Target, the toxin HicA from an Actinomycetes bacterium: MKKIEKSLRNLRNNPENAQFAELLAVCVYFFGKPHRHGGSHIVFRTGLLEDPRIVIQARGKSAMGYQVRQLLMLIDKMERDSSHD

Starting binder, a nanobody (VHH): QVQLVESGGGLVQAGDSLRLSCAASGRTLRFRDVGWFRQALGKEREFVAVISPAGGYTYYTDSVKGRFTISRDNAKNTVYLQMNSLKPEDTAVYYCARSRRLPIDLGGFEENVDYWGQGTQVTVSS

The predicted pose of the binder on its target:
């Protein structure tokens, strides 16, 4: 729990230099086990109608910055959905 | 309106098991940490267990480790507390609680609860 909170803070502070391990950990925290796992691509089902999946992949040890930004936008959407349930 | 409803409490003997359920309407548990607290008569409410949104991370207070298991079924919007090897000191009202969004550390969970259930009584006789 504490490690995931730190990882999410790191992703928000510097999405362009994020570690892939941290991006992966936050995705697993919110979405669970990947729906597909093969090759270099890891796929999660989000449970959001407009954005039903997110795909991430490593570039060495680094996350791709646009995927980090995509995750952060999904988190914002999840917060809005939960507030209106 | 968000409603959390606990069920499964009752009177049992030491060594027995009970399974508590916390059901919520709509998607109120979705993407949230959910936990159980308990309050014995004359004592402060205490943390029991918490589970992450996808179910992969769990934490327990020391006095219940190995005896209690928290789980969730997101399709049913329900969280469970399996309580095995019950002891008289487990006697309390058990409350389901939903955290605000975003991961929190264990020390901050209670301060970040946005909805509490009404509670279900568990009584363990010797």
């Amino acid at each position: 729990m504490k490690k995931i909170e730190k990882s999410l803070r790191n992703l928000r502070n510097n999405p362009e230099n994020a570690q892939f391990a941290e991006l992966l950990a936050v995705c697993v925290y919110f979405f669970g086990k990947p729906h597909r796992h093969g090759g270099s691509h890891i796929v999660f089902r989000t449970g959001l109608l407009e954005d039903p999946r997110i795909v991430i992949q490593a570039r060495g040890k680094s996350a791709m910055g646009y995927q980090v930004r995509q995750l952060l936008m999904l988190i914002d959407k999840m917060e809005r959905d939960s507030s209106h349930d | 309106q968000v409603q959390l409803v606990e069920s499964g409490g009752g009177l049992v003997q030491a060594g027995d098991s009970l399974r508590l359920s916390c059901a919520a309407s709509g998607r109120t548990l979705r993407f949230r940490d959910v936990g159980w607290f308990r309050q014995a008569l004359g004592k402060e409410r205490e943390f029991v267990a918490v589970i992450s949104p996808a179910g992969g991370y769990t934490y327990y207070t020391d006095s219940v480790k190995g005896r209690f298991t928290i789980s969730r079924d997101n399709a049913k919007n329900t969280v469970y507390l399996q309580m095995n090897s019950l002891k008289p000191e487990d006697t309390a009202v058990y409350y389901c609680a939903r955290s605000r969004r975003l991961p929190i550390d264990l020390g901050g969970f209670e301060e970040n609860v946005d909805y509490w259930g009404q509670g279900t009584q568990v009584t363990v006789s010797s």

The site is largely helical. Target Y29 lies at its centre, contacted by all three binder loops. CDR1 also reaches target G47, L48, M78, D81 and S82, CDR2 rests against I4 and F31, and CDR3 covers I4, E5 and L8. Numbering is sequential along each chain and follows no antibody scheme.

All structures and effects reported here are computed, not measured. Each design is compared with the baseline, the best design up to that point.

For binding to the target, R101P with G108R in CDR3 is predicted to be neutral. Binder R101 only grazes target E79, whereas proline packs against M78 and E79. The new R108 forms a salt bridge with target E5, where glycine has no lasting contact. Binder R30 loses its backbone hydrogen bond to target S82, which may offset these gains. Neither substitution is kept.

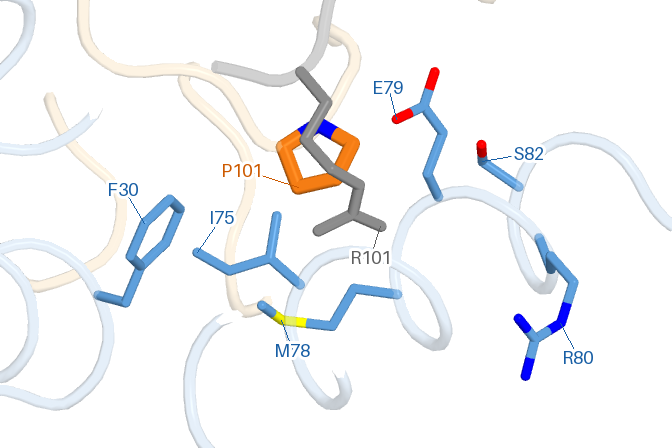
R101P beside target M78 and E79, with the old side chain in gray, the new one in orange and target residues in blue. Each close-up shows one of several predicted models, with close polar atoms joined by dashes; the description keeps to bonds found in a majority of the models.

In silico, the affinity of the CDR2 variant A54G improves greatly over the baseline. Alanine packs against target F31, while glycine forms backbone-to-backbone hydrogen bonds with target Y29 and F30. Removing the methyl group probably lets the two main chains approach and pair. This design becomes the baseline.

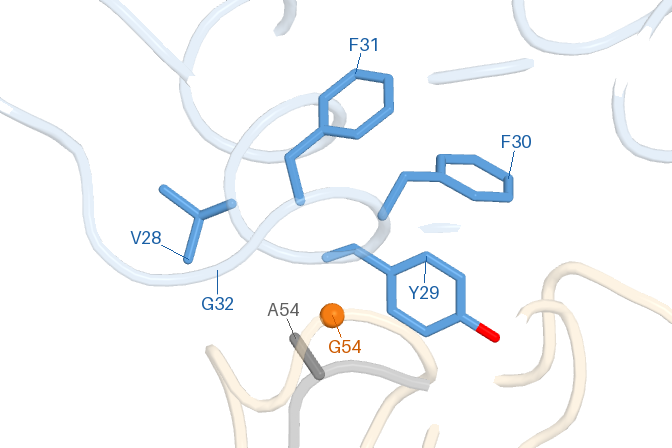
A54G beside target Y29, F30 and F31.

According to the prediction, the design with F31L in CDR1 and D105N in CDR3 binds far worse than the baseline. Binder F31 lies against target M78 and S82, and the smaller leucine retains only M78. Binder D105 hydrogen bonds to the backbone of target I4 and E5, while asparagine merely brushes E5. Both losses may contribute, and the pair is dropped.

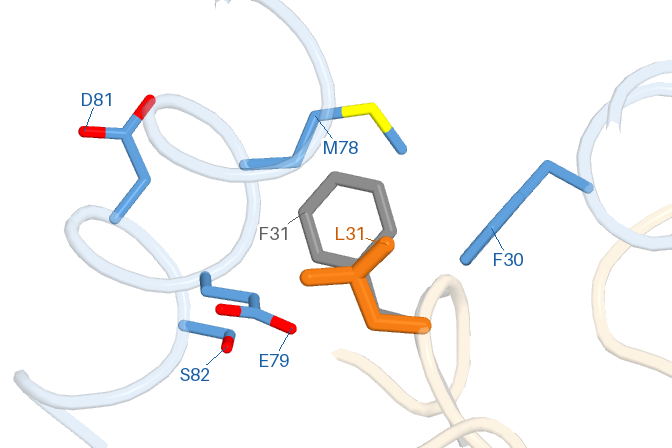
F31L beside target M78 and S82.

With D105N alone, the binder is expected to underperform the baseline. Asparagine removes a negative charge near target E5, but gives up the hydrogen bonds to the target backbone and only skims M1 and E5. Those bonds appear to outweigh the repulsion. The decline is smaller than with both substitutions, suggesting that F31L carries its own cost. D105 stays.

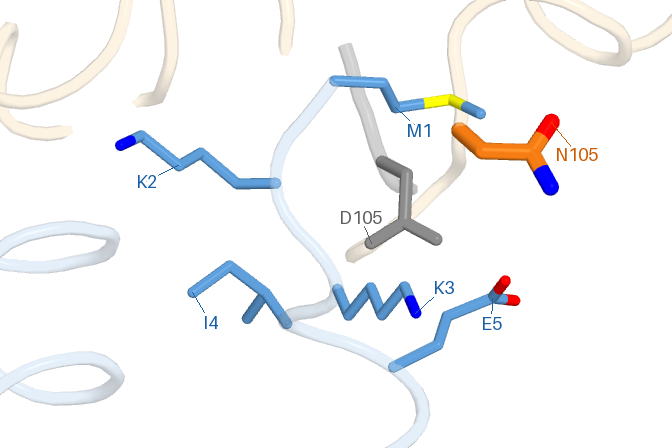
D105N beside target M1, I4 and E5.

With Y57F in CDR2 and I104K in CDR3, modelled affinity decreases sharply. Binder Y57 packs against target I4, A25, V28 and Y29 and hydrogen bonds to the A25 backbone. Phenylalanine lacks the hydroxyl and keeps only I4 and Y29. Binder I104 makes a backbone hydrogen bond to target Y29, which lysine exchanges for a faint contact with E5. Binder V50 gains packing with target M1 and binder D105 a salt bridge with target R9, apparently without compensating. The baseline stands.

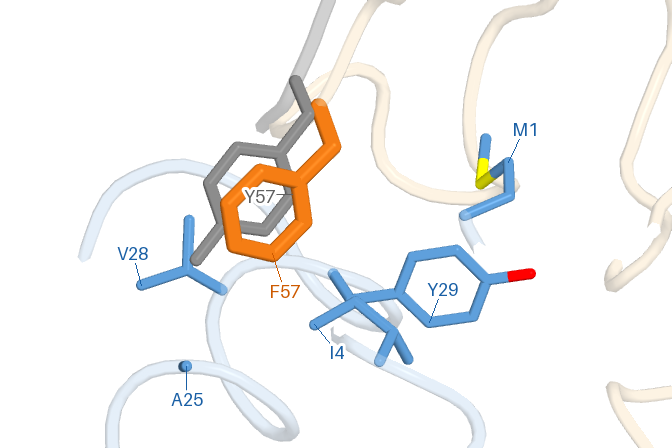
Y57F beside target I4, A25, V28 and Y29.

P53A in CDR2 and L102I in CDR3 together make predicted binding far worse. In the baseline, binder P53 sits against target Y29, and binder L102 lightly touches target Y29, F30 and E79. The variant cannot be placed reliably on the target, so its contacts offer no explanation. Losing proline's rigidity or adding a branch near the backbone could alter either loop. Neither substitution is retained.

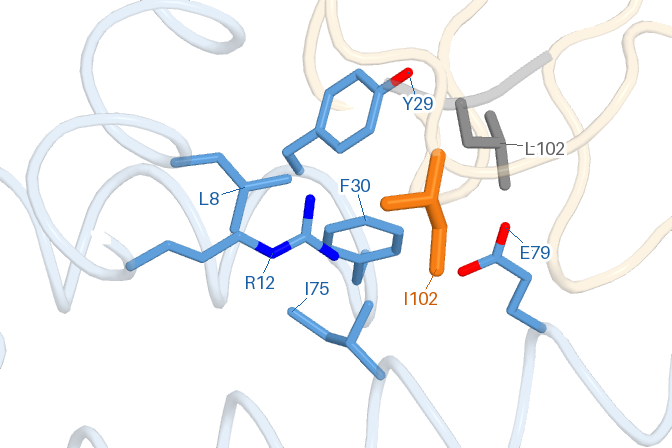
L102I with target Y29, F30 and E79.

For binding to the target, the combination of D33P in CDR1, G56E in CDR2, and P103V and L106F in CDR3 is predicted to be highly beneficial. Binder E56 packs along target V28, G32 and K33, where glycine makes little contact. V103 keeps proline's contacts with target I4, E5, L8 and Y29 and adds F30. F106 covers target M1 and Y29, whereas leucine scarcely reaches M1. P33 gives up aspartate's hydrogen bond to target Y29.

Elsewhere, binder R32 and L102 gain hydrogen bonds to target S82 and Y29, respectively, and binder P53 gains packing with target F30. Binder S52 loses a hydrogen bond to the target Y29 backbone, and binder D105 no longer holds its charge near target E5. Broader packing plausibly drives the gain, although no single substitution can be credited. All four enter the baseline.

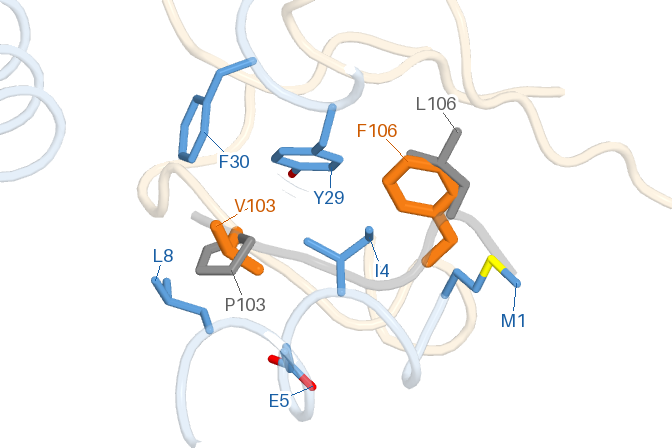
P103V and L106F beside target M1, I4, L8, Y29 and F30.

In silico, the affinity of the CDR2 variant S52D declines steeply. Serine packs against target Y29, and the aspartate variant has no reliable modelled arrangement. A carboxylate may be costly to shield from water beside an aromatic ring. Serine is kept.

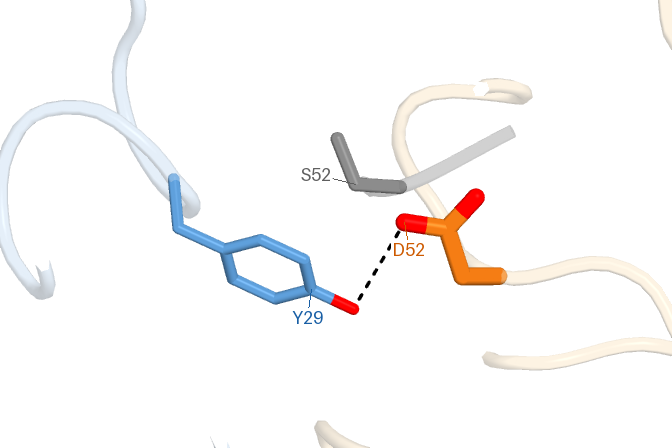
S52D with target Y29.

According to the prediction, the design with G54W, E56Y, L102K and I104R binds far worse than the baseline. Binder G54 pairs with the target backbone, E56 lies along target V28, G32 and K33, L102 packs against target F30, M78 and E79, and I104 makes only light contacts. No dependable complex emerges for the variant. Bulk in CDR2 and positive charges near nonpolar surface are both possible causes, and the set is discarded.

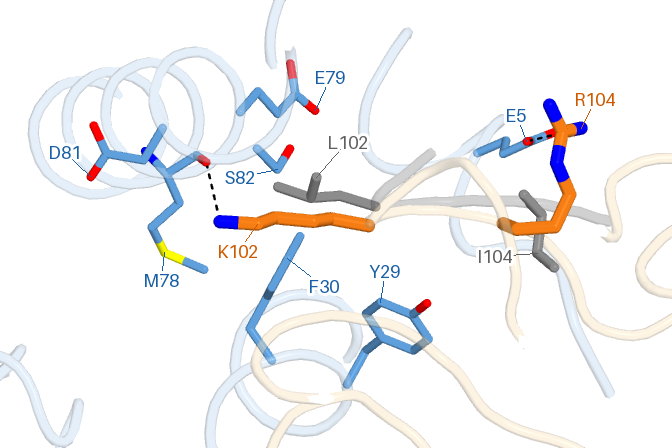
L102K and I104R with target E5, Y29, F30 and M78.

With G54T included, the binder is expected to fall far below the baseline. Threonine packs against target F30, F31 and G32, but glycine's backbone hydrogen bonds disappear. Binder P53 and E56 also lose packing, and binder R27 loses its salt bridge with target D81. As with alanine, a side chain here seems to hold the main chains apart. Glycine remains.

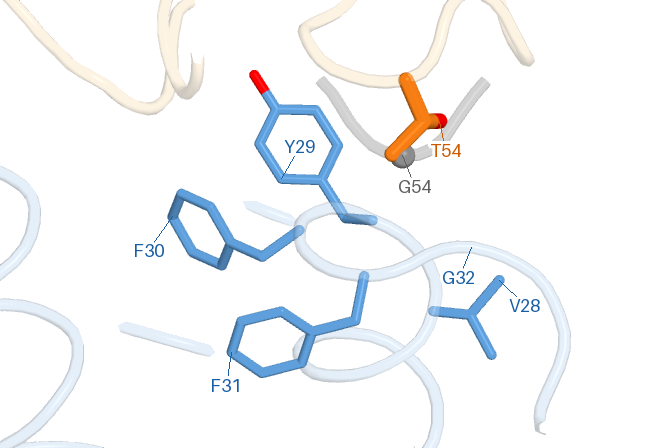
G54T beside target Y29, F30, F31 and G32.

With E56N and V103I on the binder, computed affinity decreases. The shorter asparagine keeps target V28 but loses G32 and K33, while isoleucine touches the same target residues as valine. Binder R27 and R30 lose their salt bridges with target D81, and binder Y57 loses target V28. Reduced reach at position 56 is a plausible cause, though the substitutions are not separated. Neither is carried forward.

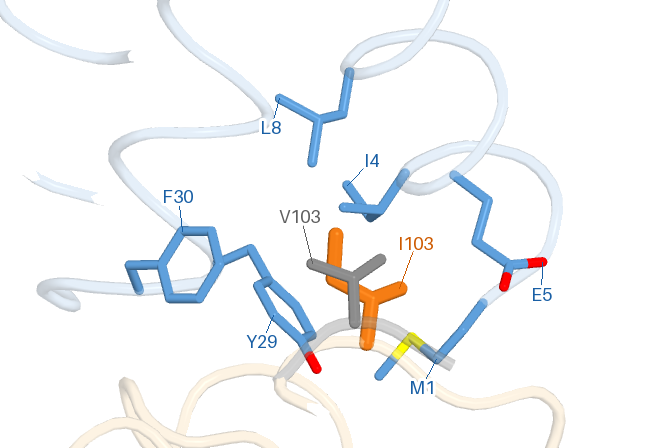
V103I beside target I4, E5, L8, Y29 and F30.

E56D, together with R98H in CDR3, makes predicted binding worse. Aspartate still packs against target V28 and G32 and forms a salt bridge with K33. Histidine loses arginine's marginal contact with target S82, and binder R30 loses its hydrogen bond to target G47 and its salt bridge with D81. These losses may outweigh the new charge pair. The baseline is unchanged.

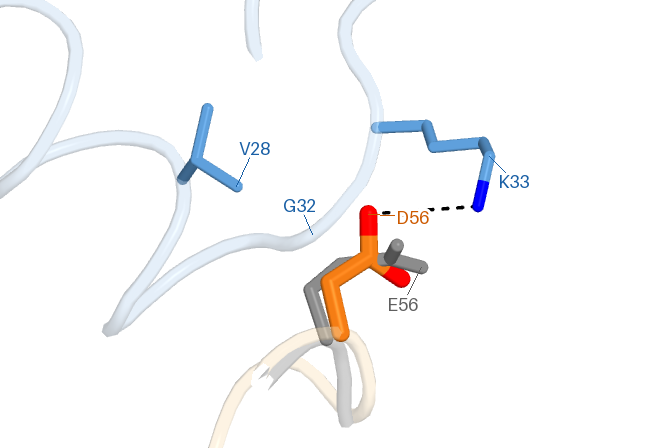
E56D beside target V28, G32 and K33.

For binding to the target, the combination of S52N, G54K, Y57H and L102Y is predicted to be severely detrimental. All four original binder residues contact target Y29, and the variant's placement is too uncertain to assign new contacts. Lysine at position 54 may obstruct backbone pairing, as threonine appears to, but any of the four could contribute. None is kept.

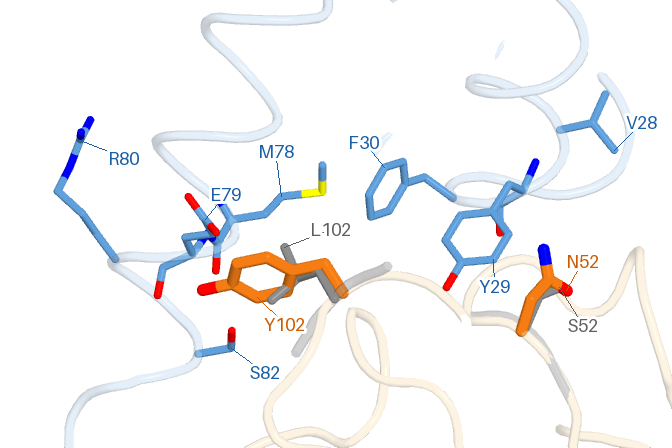
L102Y and S52N, laid onto the baseline's pose, with target Y29, F30, M78 and E79.

In silico, the affinity of the design with L29F in CDR1 and D105Q improves over the baseline. In that baseline, binder D105 hydrogen bonds to target E5 through its own backbone. Glutamine bonds to E5 through its neutral side chain, perhaps helped by a reach that asparagine lacks. Neither residue at binder position 29 makes steady contact, yet CDR1 contacts shift: T28 gains packing with target D81 and S82, and R30 trades its polar bonds for packing with target G47. Either substitution may be responsible, and both enter the baseline.

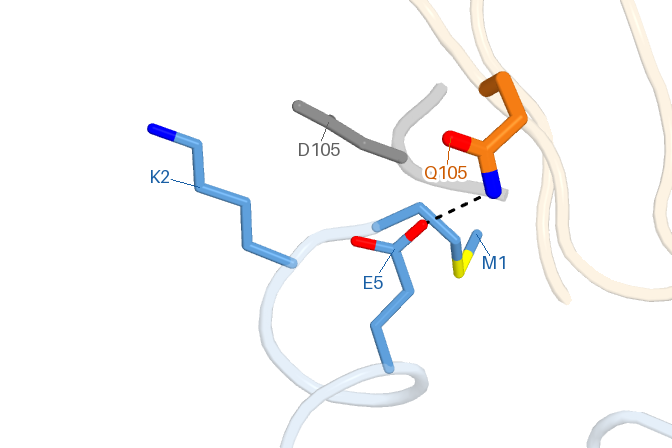
D105Q beside target M1, K2 and E5.

According to the prediction, the S52D variant of this updated baseline binds far worse. Aspartate lies against target Y29 just as serine does, but binder R30, R32 and R98 lose contacts with target G47, S83 and S82, respectively. A charge at the centre may disturb how the whole binder sits. Serine is again kept.

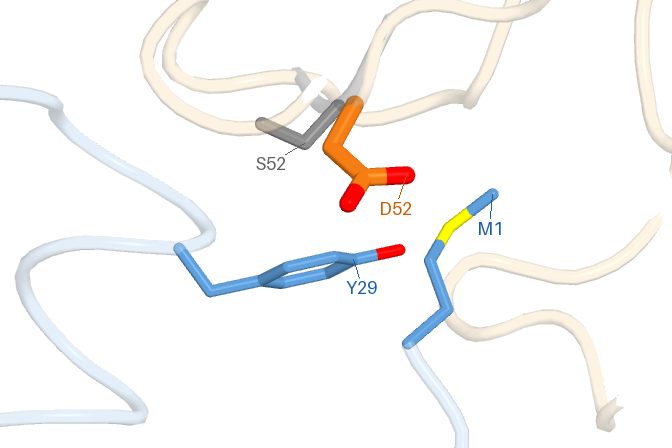
S52D beside target M1 and Y29.

With Y59F in CDR2, the binder is expected to track the baseline closely. Both rings pack against target M1, so the hydroxyl appears dispensable. An added contact between binder V103 and target Y29 brings no clear benefit, and tyrosine stays.

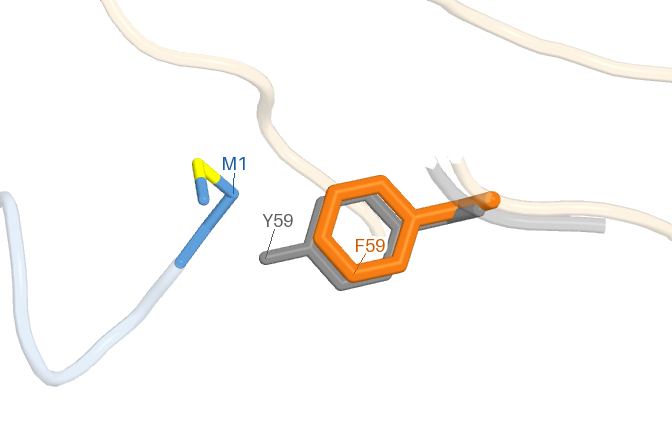
Y59F beside target M1.

The best design overall carries L29F, D33P, A54G, G56E, P103V, D105Q and L106F. It is predicted to bind far better than the starting nanobody, and its interface is modelled with confidence.

Its sequence: QVQLVESGGGLVQAGDSLRLSCAASGRTFRFRPVGWFRQALGKEREFVAVISPGGEYTYYTDSVKGRFTISRDNAKNTVYLQMNSLKPEDTAVYYCARSRRLVIQFGGFEENVDYWGQGTQVTVSS

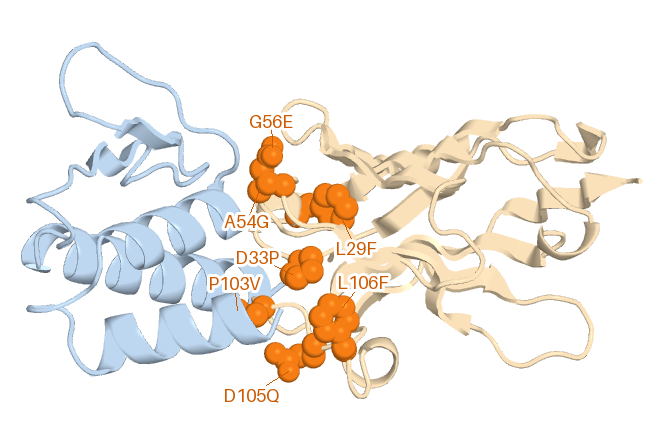
The final complex, with the target in pale blue, the binder in pale orange and side chains that differ from the start as orange spheres.

The predictions favor a binder that fits closely around target Y29 and F30. The clearest preferences are in CDR2: glycine at 54 for backbone pairing, and small, neutral serine at 52. Binder P53, Y57, L102 and I104 surround the same centre, although their replacements are tested only in combination.

Also on combined evidence, the predictions favor a long glutamate at binder position 56 along target V28, G32 and K33, nonpolar V103 and F106 near the target's N-terminus, and a hydrogen-bonding glutamine at 105 facing target E5. An aromatic ring at binder position 31 suits target M78, and position 59 accepts either tyrosine or phenylalanine. The predictions disfavor a side chain at 54, aspartate at 52, asparagine at 105, and combinations that put positive charge at 102 or 104.